Interviewer: The target is an archaeal diadenosine tetraphosphate hydrolase: MDNCLFCGIVEERIPAYKIYEDNKHIAILDIYPAVRGQSLVLPKKHHGSYVFEMKEDDYVALMVASRNVAKLTDDKLRSLRTCMVMEGMEVNHAHIKLYPIYEVLTNIASGTIDLNKYPGHINTKHGERMSESELEKVLVKFK

The starting antibody Fv has sequentially numbered heavy (H:) and light (L:) chains: VH: DVQLQQSGAELVRPGASVKLSCKASGYSLTSVFLHWVKQTPVHGLEWIGAILFDGDFTAYSQKFKGKATKTADKSSSTAYMELRSLTSEDSAVYYCTIRGSSESDEDYWGQGTLVTVSS VL: DIVMTQSPKSMSMSVGERVTLSCKASENVKDSLSWYQQKPEQSPKLLIYGASNRYTGVPDRFTGSGSATDFTLTLSSVQAEDLADYYCGQDLKWPFTFGAGTKLELK

Predicted structure:
């Protein structure tokens, strides 16, 4: 689909930092990450972004690919676990957001927020654009 | 150029088991479901189940749970389906098939394997 | 399970005639409806996917239409090579289910 951002990325018309690929899916680093190593898992074919309306074959395949990417992420980035979120409110192309969690916040009363620590919820608000060099540093860890 | 090549016709006795194969060439099976379908004159086309090739997921139609067991061998790109405790009701043509998404023109069928259960 | 009901069961025609085949689903399958052609001793061949999209190599005389529960396959001008069994099938949910078929015969 010509006017879809994610289709453009799949077709390599728009550059991206790809960390995973199989026959039907890719995973890419989010360039506005809320946490280091935040990524998106998306099918190569265009599907509407409300994942729960996908055909069962496509839905299950996307979930298994997302699990594979989450396991890869924990292994390569040394996260404690990876959280998974489905939103789809901005880009109408199916995608799964993955948020690596490195540490759990243990003292909320401190008043200091470390964005790399889990505060008891996932914040899906876009982070600041990560520089190309920082994105490359993350990408290299998946090699 | 994608092909699904199925094993040859089987003539088997009631009570026996048979293992059917489906080998894919020209197509990557990673994260792809391979489906098995039974065809008889009486019941038409019936979905048996699916296996996520190179994965740990299988699903079966309720009718075929306990009758059919599906496995896959990634290194040879071959899916298998074993049918056990055969009866005359299991006489059919069995197909393997790979379906793409509803927006995909990837839909491949094997040539079919005739299984005849003689009394 | 989603029941797929095809009509008619069979149809006799002459070359050049217009044919309309019906497929009805027992519940909403959206656009997840495929049409297949099957000739004797051959596997089914996909004609239409996503209710209305022609598969690669399928002639323009084949047209799929409909959505939700009511679907139609139209053959604008039947050719001799189109004489076969035709099946619809839904692929929205497991188990995938198929209609009983329509046999298209030469008059």
């Amino acid at each position: 689909m010509d006017n879809c951002l994610f289709c453009g990325i799949v077709e390599e018309r728009i550059p991206a930092y790809k960390i995973y690929e199989d026959n039907k899916h890719i995973a890419i680093l989010d360039i506005y990450p809320a946490v280091r190593g935040q990524s998106l898992v998306l099918p190569k074919k265009h599907h509407g972004s409300y994942v729960f309306e996908m055909k069962e074959d496509d839905y299950v395949a996307l979930m298994v690919a997302s699990r594979n990417v989450a396991k890869l992420t924990d292994d390569k980035l040394r996260s404690l676990r990876t959280c998974m979120v489905m939103e789809g409110m901005e880009v109408n192309h199916a995608h799964i957001k993955l948020y690596p969690i490195y540490e759990v916040l243990t003292n909320i009363a401190s008043g200091t927020i470390d964005l790399n620590k889990y505060p008891g919820h996932i914040n899906t608000k876009h982070g600041e654009r990560m520089s190309e060099s920082e994105l490359e540093k993350v990408l290299v860890k998946f090699k | 150029d994608v092909q699904l090549q199925q094993s040859g016709a089987e003539l088997v006795r009631p009570g026996a088991s048979v293992k059917l194969s489906c080998k894919a060439s020209g197509y990557s099976l990673t994260s792809v479901f391979l489906h098995w379908v039974k065809q008889t004159p009486v019941h038409g086309l019936e979905w048996i189940g699916a296996i996520l090739f190179d994965g740990d997921f299988t699903a079966y139609s309720q009718k075929f749970k306990g009758k059919a067991t599906k496995t896959a061998d990634k290194s040879s790109s071959t899916a298998y389906m074993e049918l056990r405790s055969l009866t005359s009701e299991d006489s059919a043509v069995y197909y393997c098939t790979i379906r793409g998404s509803s927006e995909s023109d990837e839909d491949y069928w094997g040539q079919g394997t005739l299984v005849t259960v003689s009394s | 399970d989603i029941v797929m009901t095809q009509s008619p069961k069979s149809m006799s025609m002459s070359v050049g005639e217009r044919v309309t085949l019906s497929c009805k689903a027992s519940e909403n399958v959206k656009d997840s409806l495929s049409w297949y052609q099957q000739k004797p001793e051959q596997s089914p061949k996909l004609l239409i996917y996503g209710a209305s999209n022609r598969y690669t190599g399928v002639p323009d005389r084949f047209t799929g239409s409909g959505s939700a529960t009511d679907f139609t396959l139209t053959l604008s001008s039947v050719q001799a090579e189109d004489l076969a069994d035709y099946y619809c099938g839904q692929d929205l949910k497991w188990p995938f289910t198929f209609g009983a078929g329509t046999k298209l015969e030469l008059k």

Designer: All structures and binding outcomes here are computed predictions rather than measurements.

Interviewer: Is H:p.Ser28Ile an improvement or a regression over the starting design?

Designer: Neither; it is predicted to perform on par, so the start remains the current lead. This CDR-H1 residue stops packing against target Asn23 but keeps its backbone hydrogen bond to it, which suggests the main chain matters more here.

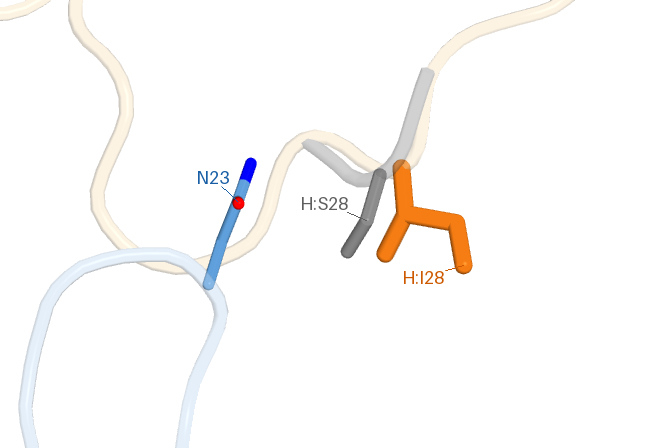
H:p.Ser28Ile beside target Asn23, with the old side chain gray, the new one orange and target residues blue. Here and below, any dashes link polar atoms that lie close in one sampled model; the text counts only contacts that most of the models share.

Interviewer: What is the net effect of H:p.Asp56Trp/H:p.Glu103Met?

Designer: A large predicted loss in binding. H:Asp56 in CDR-H2 only grazes target Arg67, as H:Glu103 in CDR-H3 does target His46. The mutant cannot be placed reliably, and such faint contacts do not explain the drop.

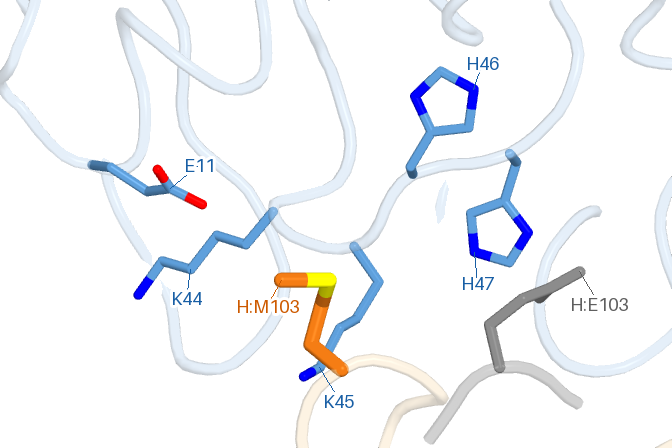
H:p.Glu103Met, overlaid on the earlier design's pose, near target Lys44, Lys45, His46 and His47.

Interviewer: Does L:p.Leu92Ala improve binding?

Designer: No, a severe regression is predicted. This CDR-L3 leucine rests against target Lys55 and shares a backbone hydrogen bond with target Glu56. With alanine, no dependable pose emerges, perhaps because a methyl group is too short to support the lysine's hydrocarbon stem.

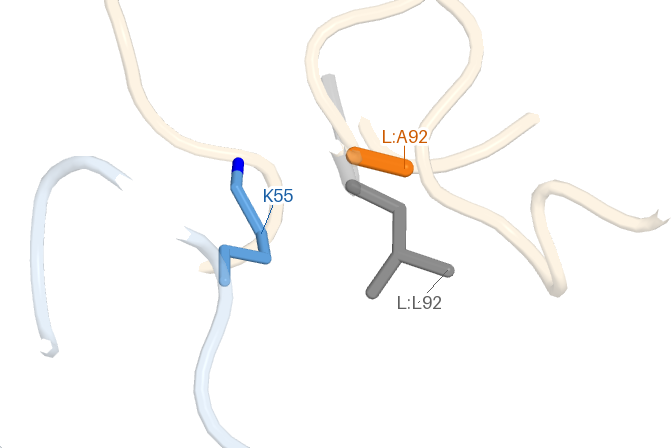
L:p.Leu92Ala beside target Lys55.

Interviewer: True or false: H:p.Ser102Trp/L:p.Ser32Gly would outperform the current lead.

Designer: False, it is expected to underperform. H:Ser102 in CDR-H3 has no consistent partner, and L:Ser32 in CDR-L1 just brushes target Lys55. The mutant's placement is uncertain, leaving the cause unclear.

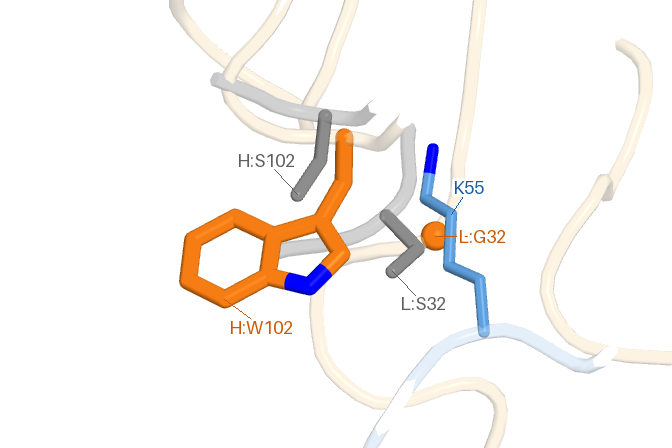
H:p.Ser102Trp/L:p.Ser32Gly with target Lys55.

Interviewer: Is L:p.Asp91Phe a step forward or back?

Designer: A long step back in predicted binding. This CDR-L3 aspartate lies against target Lys55 and forms a salt bridge with it. The mutant has no trustworthy pose, plausibly because a bulky, neutral ring cannot balance that lysine's charge.

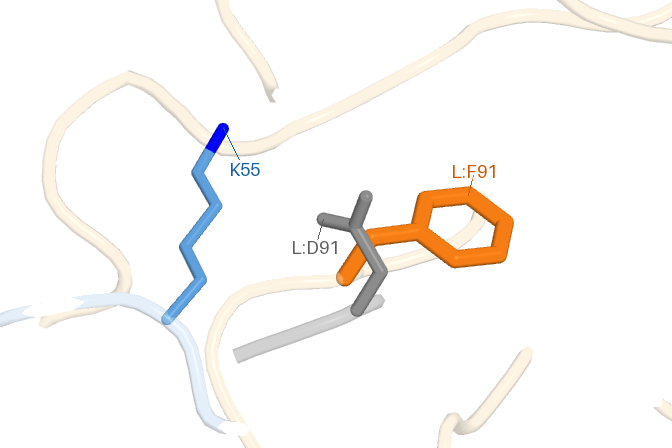
L:p.Asp91Phe beside target Lys55.

Interviewer: What does H:p.Ser31Gly do to binding overall?

Designer: It gives a predicted net gain and becomes the current lead. The CDR-H1 serine packs and hydrogen-bonds with target Asp22, whereas glycine only skims target Asp22, Lys24, His25 and Ala61. H:Asp54 also ends up near the like-charged Asp22. These contacts do not explain the gain, though glycine's small size and flexibility may help the loop settle.

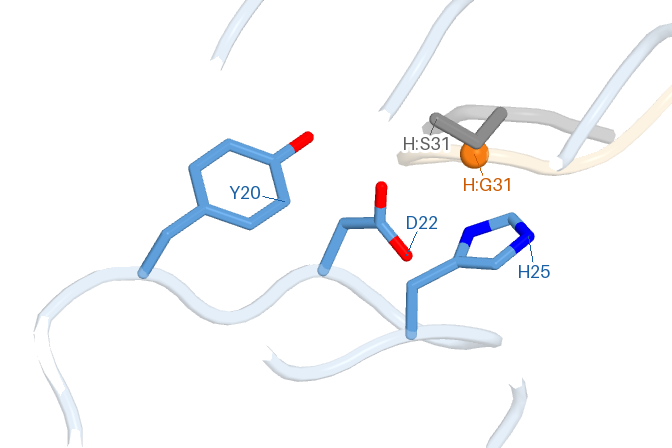
H:p.Ser31Gly near target Tyr20, Asp22 and His25.

Interviewer: Does H:p.Ser28Asp/H:p.Thr30Ser represent an improvement?

Designer: Yes, a predicted improvement, and both substitutions carry forward. The two CDR-H1 positions keep their hydrogen bonds to target Asn23 and their packing, H:Asp28 against Asn23 and H:Ser30 against target Asp22. Elsewhere, H:Ser102 now leans on target Lys55. A subtle shift in fit is possible, but neither substitution can be credited alone.

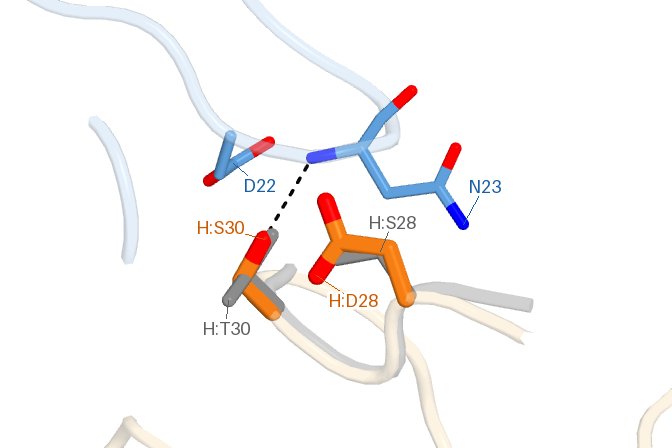
H:p.Ser28Asp/H:p.Thr30Ser beside target Asp22 and Asn23.

Interviewer: True or false: H:p.Asp56Gly/H:p.Ser102Gly/L:p.Phe96Trp would beat the current lead.

Designer: False, they are predicted to tie, so the lead stays. H:Gly102 trades packing against target Lys55 for a backbone hydrogen bond to target Asp58. H:Gly56 loses a faint touch on target Arg67, L:Trp96 in CDR-L3 meets target Asp57 more loosely than phenylalanine does, and L:Ser32 no longer packs against Lys55. Gains and losses may cancel.

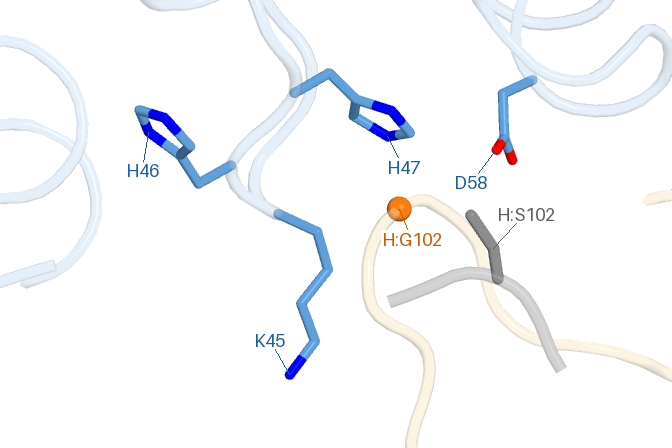
H:p.Ser102Gly, with the old binder overlaid on the new pose, near target Lys45, His46, His47 and Asp58.

Interviewer: Is H:p.Gly55Gln/H:p.Ser104Arg an improvement or a regression?

Designer: Neither; modelled binding is on par, and the lead is unchanged. In CDR-H2, H:Gln55 firms up a glancing contact with target Val64 and hydrogen-bonds to target Asn68. Possibly offsetting that, H:Arg104 in CDR-H3 loses the serine's light touch on target Lys45, while H:Ser102 and L:Ser32 stop packing against target Lys55.

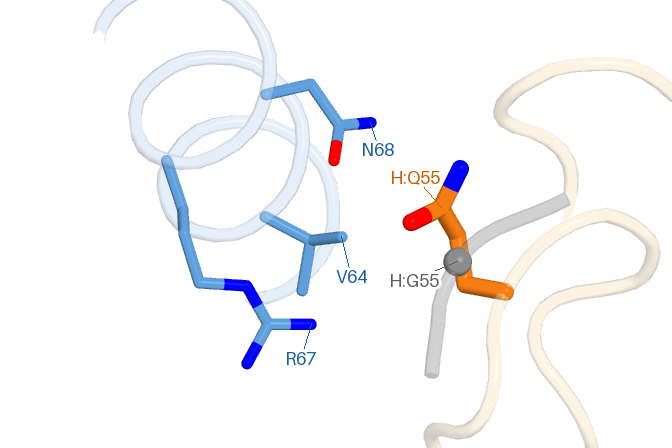
H:p.Gly55Gln near target Val64, Arg67 and Asn68.

Interviewer: What is the net effect of H:p.Phe33Thr/H:p.Phe53Pro/H:p.Ser104Asp?

Designer: A gain in predicted binding, making this mutant the current lead. H:Asp104 forms a salt bridge with target Lys24 and packs against target Lys45, a positive patch that should suit an acid better than arginine. In CDR-H1, H:Thr33 keeps target Asp57 but gives up Val60 and Ala61, and H:Leu52 picks up Ala61. Neither residue at H:53 in CDR-H2 holds a contact, and H:Ser102 and L:Ser32 again lose their packing on target Lys55. The salt bridge is a plausible cause, but it is not tested alone.

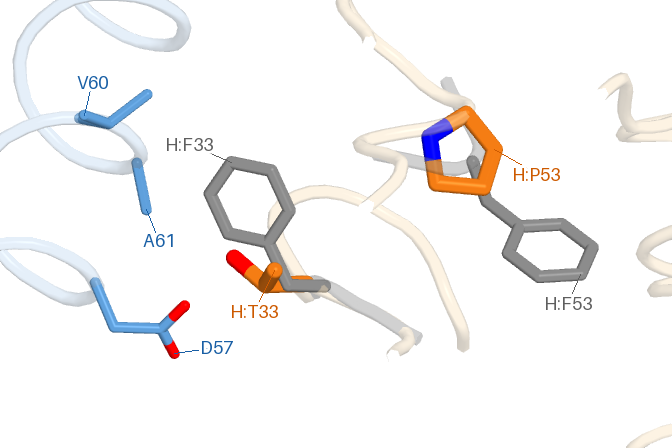
H:p.Phe33Thr/H:p.Phe53Pro with target Asp57, Val60 and Ala61.

Interviewer: Does H:p.Asp54Asn improve binding?

Designer: No; predicted binding is neither better nor worse, so aspartate stays. Asparagine removes this CDR-H2 position's negative charge near target Asp22 and only grazes target Tyr20, Asp22 and Asn68. The apparent repulsion seems to cost little.

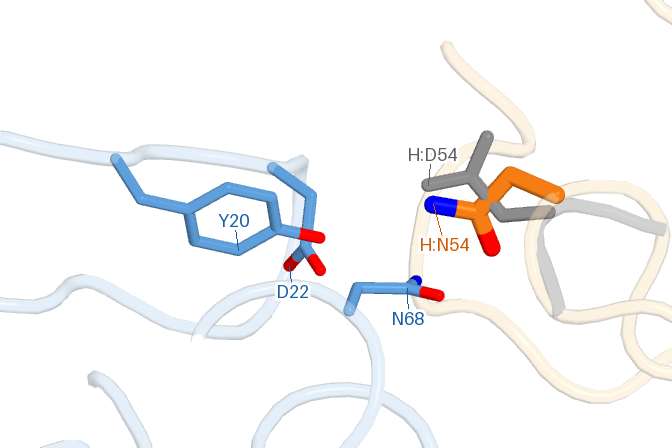
H:p.Asp54Asn near target Tyr20, Asp22 and Asn68.

Interviewer: True or false: H:p.Ser30Tyr/H:p.His35Thr would outperform the current lead.

Designer: False, it is predicted to bind less well. In CDR-H1, H:Tyr30 keeps the backbone link to target Asn23 but loses the side-chain hydrogen bond there and the packing against target Asp22. H:Thr35 lacks histidine's hydrogen bond to target Asp57, and L:Trp94 loses its own to that aspartate. Packing shifts elsewhere, apparently without making up for these polar losses.

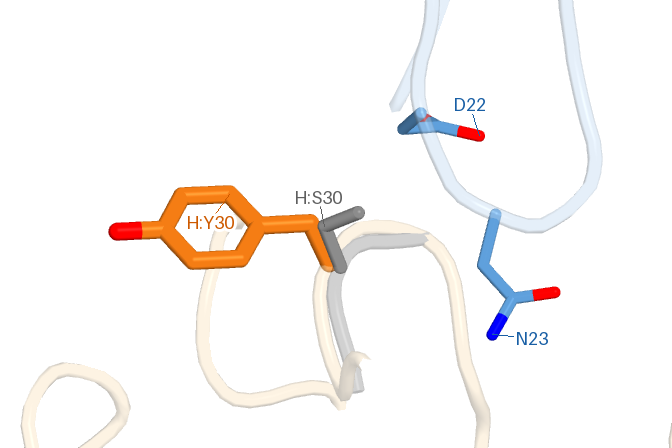
H:p.Ser30Tyr beside target Asp22 and Asn23.

Interviewer: Is H:p.Gly31Pro/H:p.Asp56Glu/L:p.Ser32Glu an improvement or a regression?

Designer: A large predicted regression. L:Glu32 gains a salt bridge with target Lys55, H:Glu56 still just brushes target Arg67, and H:Pro31 presses against target Asp22 and Asn23. However, H:Tyr27 loses its hydrogen bond to target Lys24, and H:Asp28 and H:Ser30 lose their packing. Rigid proline may distort CDR-H1, though the substitutions cannot be judged separately.

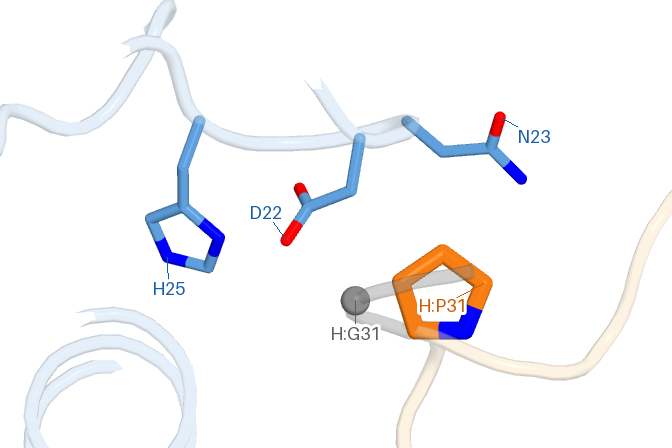
H:p.Gly31Pro near target Asp22, Asn23 and His25.

Interviewer: What net effect does L:p.Leu92Arg have?

Designer: Essentially none on predicted binding, so leucine stays. Arginine preserves the packing against target Lys55 and the backbone bond with target Glu56, adding a hydrogen bond to the backbone of target Glu53. Its long stem probably stands in for leucine as alanine cannot.

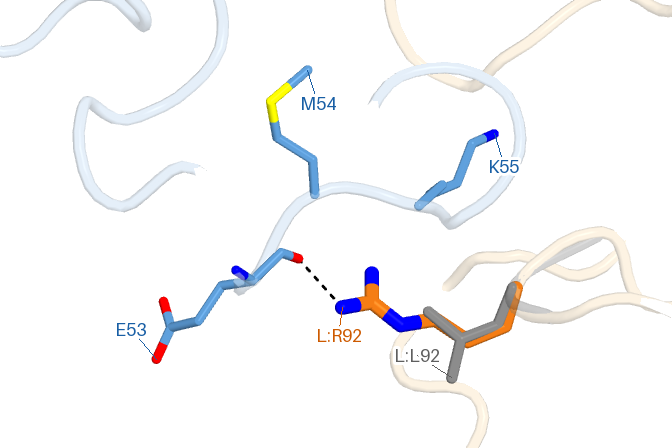
L:p.Leu92Arg near target Glu53, Met54 and Lys55.

Interviewer: Does H:p.Val32Pro represent an improvement?

Designer: No, a regression in computed binding. Both residues sit against target Asn23 and Lys24, so the contacts offer no explanation. Proline's restricted backbone may suit CDR-H1 poorly.

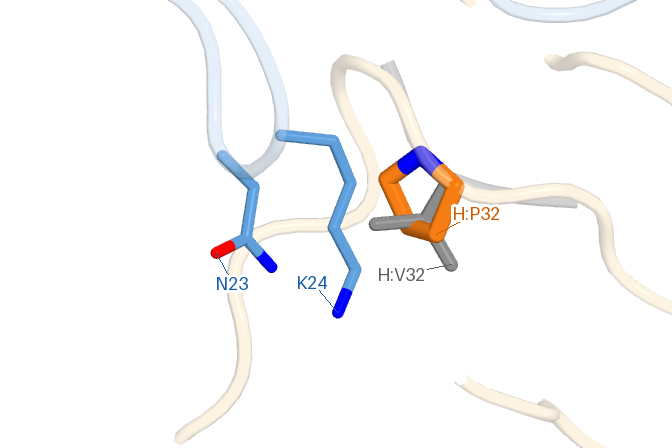
H:p.Val32Pro beside target Asn23 and Lys24.

Interviewer: True or false: H:p.Val32Ile/L:p.Leu92Ile/L:p.Lys93Leu would beat the current lead.

Designer: False, it is expected to bind more weakly. L:Ile92 keeps the backbone bond with target Glu56 but stops packing against target Lys55, while L:Leu93 fits closer to Glu56 than lysine does. H:Ile32 retains valine's contacts, yet H:Ser30 rearranges its bonds to target Asn23, H:Asp28 loses its packing there, and H:Tyr27 loses its bond to target Lys24. Either loop could be responsible.

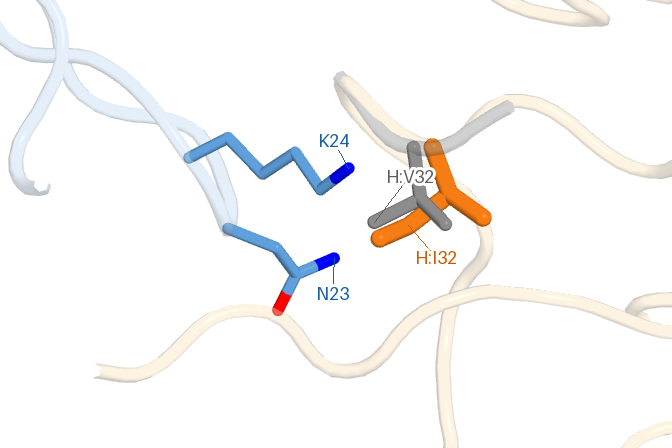
H:p.Val32Ile beside target Asn23 and Lys24.

Interviewer: Which design comes out best overall?

Designer: The one carrying H:p.Ser28Asp/H:p.Thr30Ser/H:p.Ser31Gly/H:p.Phe33Thr/H:p.Phe53Pro/H:p.Ser104Asp, with the light chain unchanged. Its interface is modelled with confidence, and it is predicted to bind far better than the start: VH: DVQLQQSGAELVRPGASVKLSCKASGYDLSGVTLHWVKQTPVHGLEWIGAILPDGDFTAYSQKFKGKATKTADKSSSTAYMELRSLTSEDSAVYYCTIRGSSEDDEDYWGQGTLVTVSS VL: DIVMTQSPKSMSMSVGERVTLSCKASENVKDSLSWYQQKPEQSPKLLIYGASNRYTGVPDRFTGSGSATDFTLTLSSVQAEDLADYYCGQDLKWPFTFGAGTKLELK

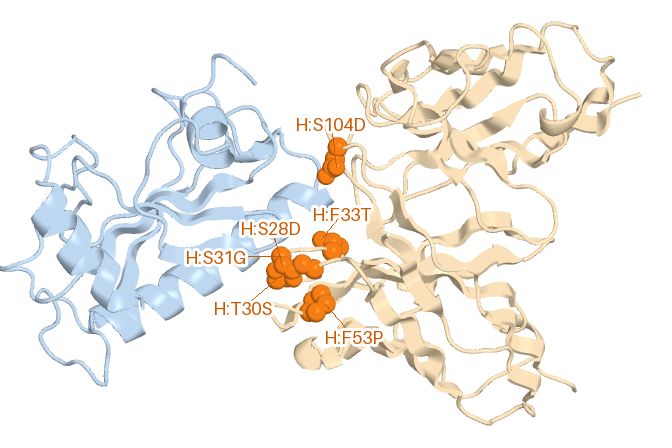
The final complex, with the target pale blue, the binder pale orange and side chains that differ from the start as orange spheres.

Interviewer: What does this target want from a binder?

Designer: Most clearly, the predictions favor holding target Lys55 with an acid at L:91 and a side chain at L:92 that can lie along it, such as leucine or arginine. Nearby, they favor keeping the hydrogen-bond donors H:His35 and L:Trp94 on target Asp57. The best model also pairs L:Lys30 with target Glu53 and covers target Val60, Ala61 and Val64 with the hydrophobic H:Leu52 and H:Phe57.

Against the target loop from Asp22 to Lys24, they favor a hydrogen-bonding CDR-H1 with a small hydroxyl side chain at H:30, glycine at H:31 and valine at H:32. The acids H:Asp104 and H:Glu106 complement target Lys24, though their individual worth is untested.

They disfavor alanine at L:92, phenylalanine at L:91 and proline at H:32. Combined substitutions also cast doubt on proline at H:31, bulk at H:30 and large hydrophobic residues at H:56, H:102 or H:103. Throughout, an added contact is no guarantee of better predicted binding, especially when existing ones are lost.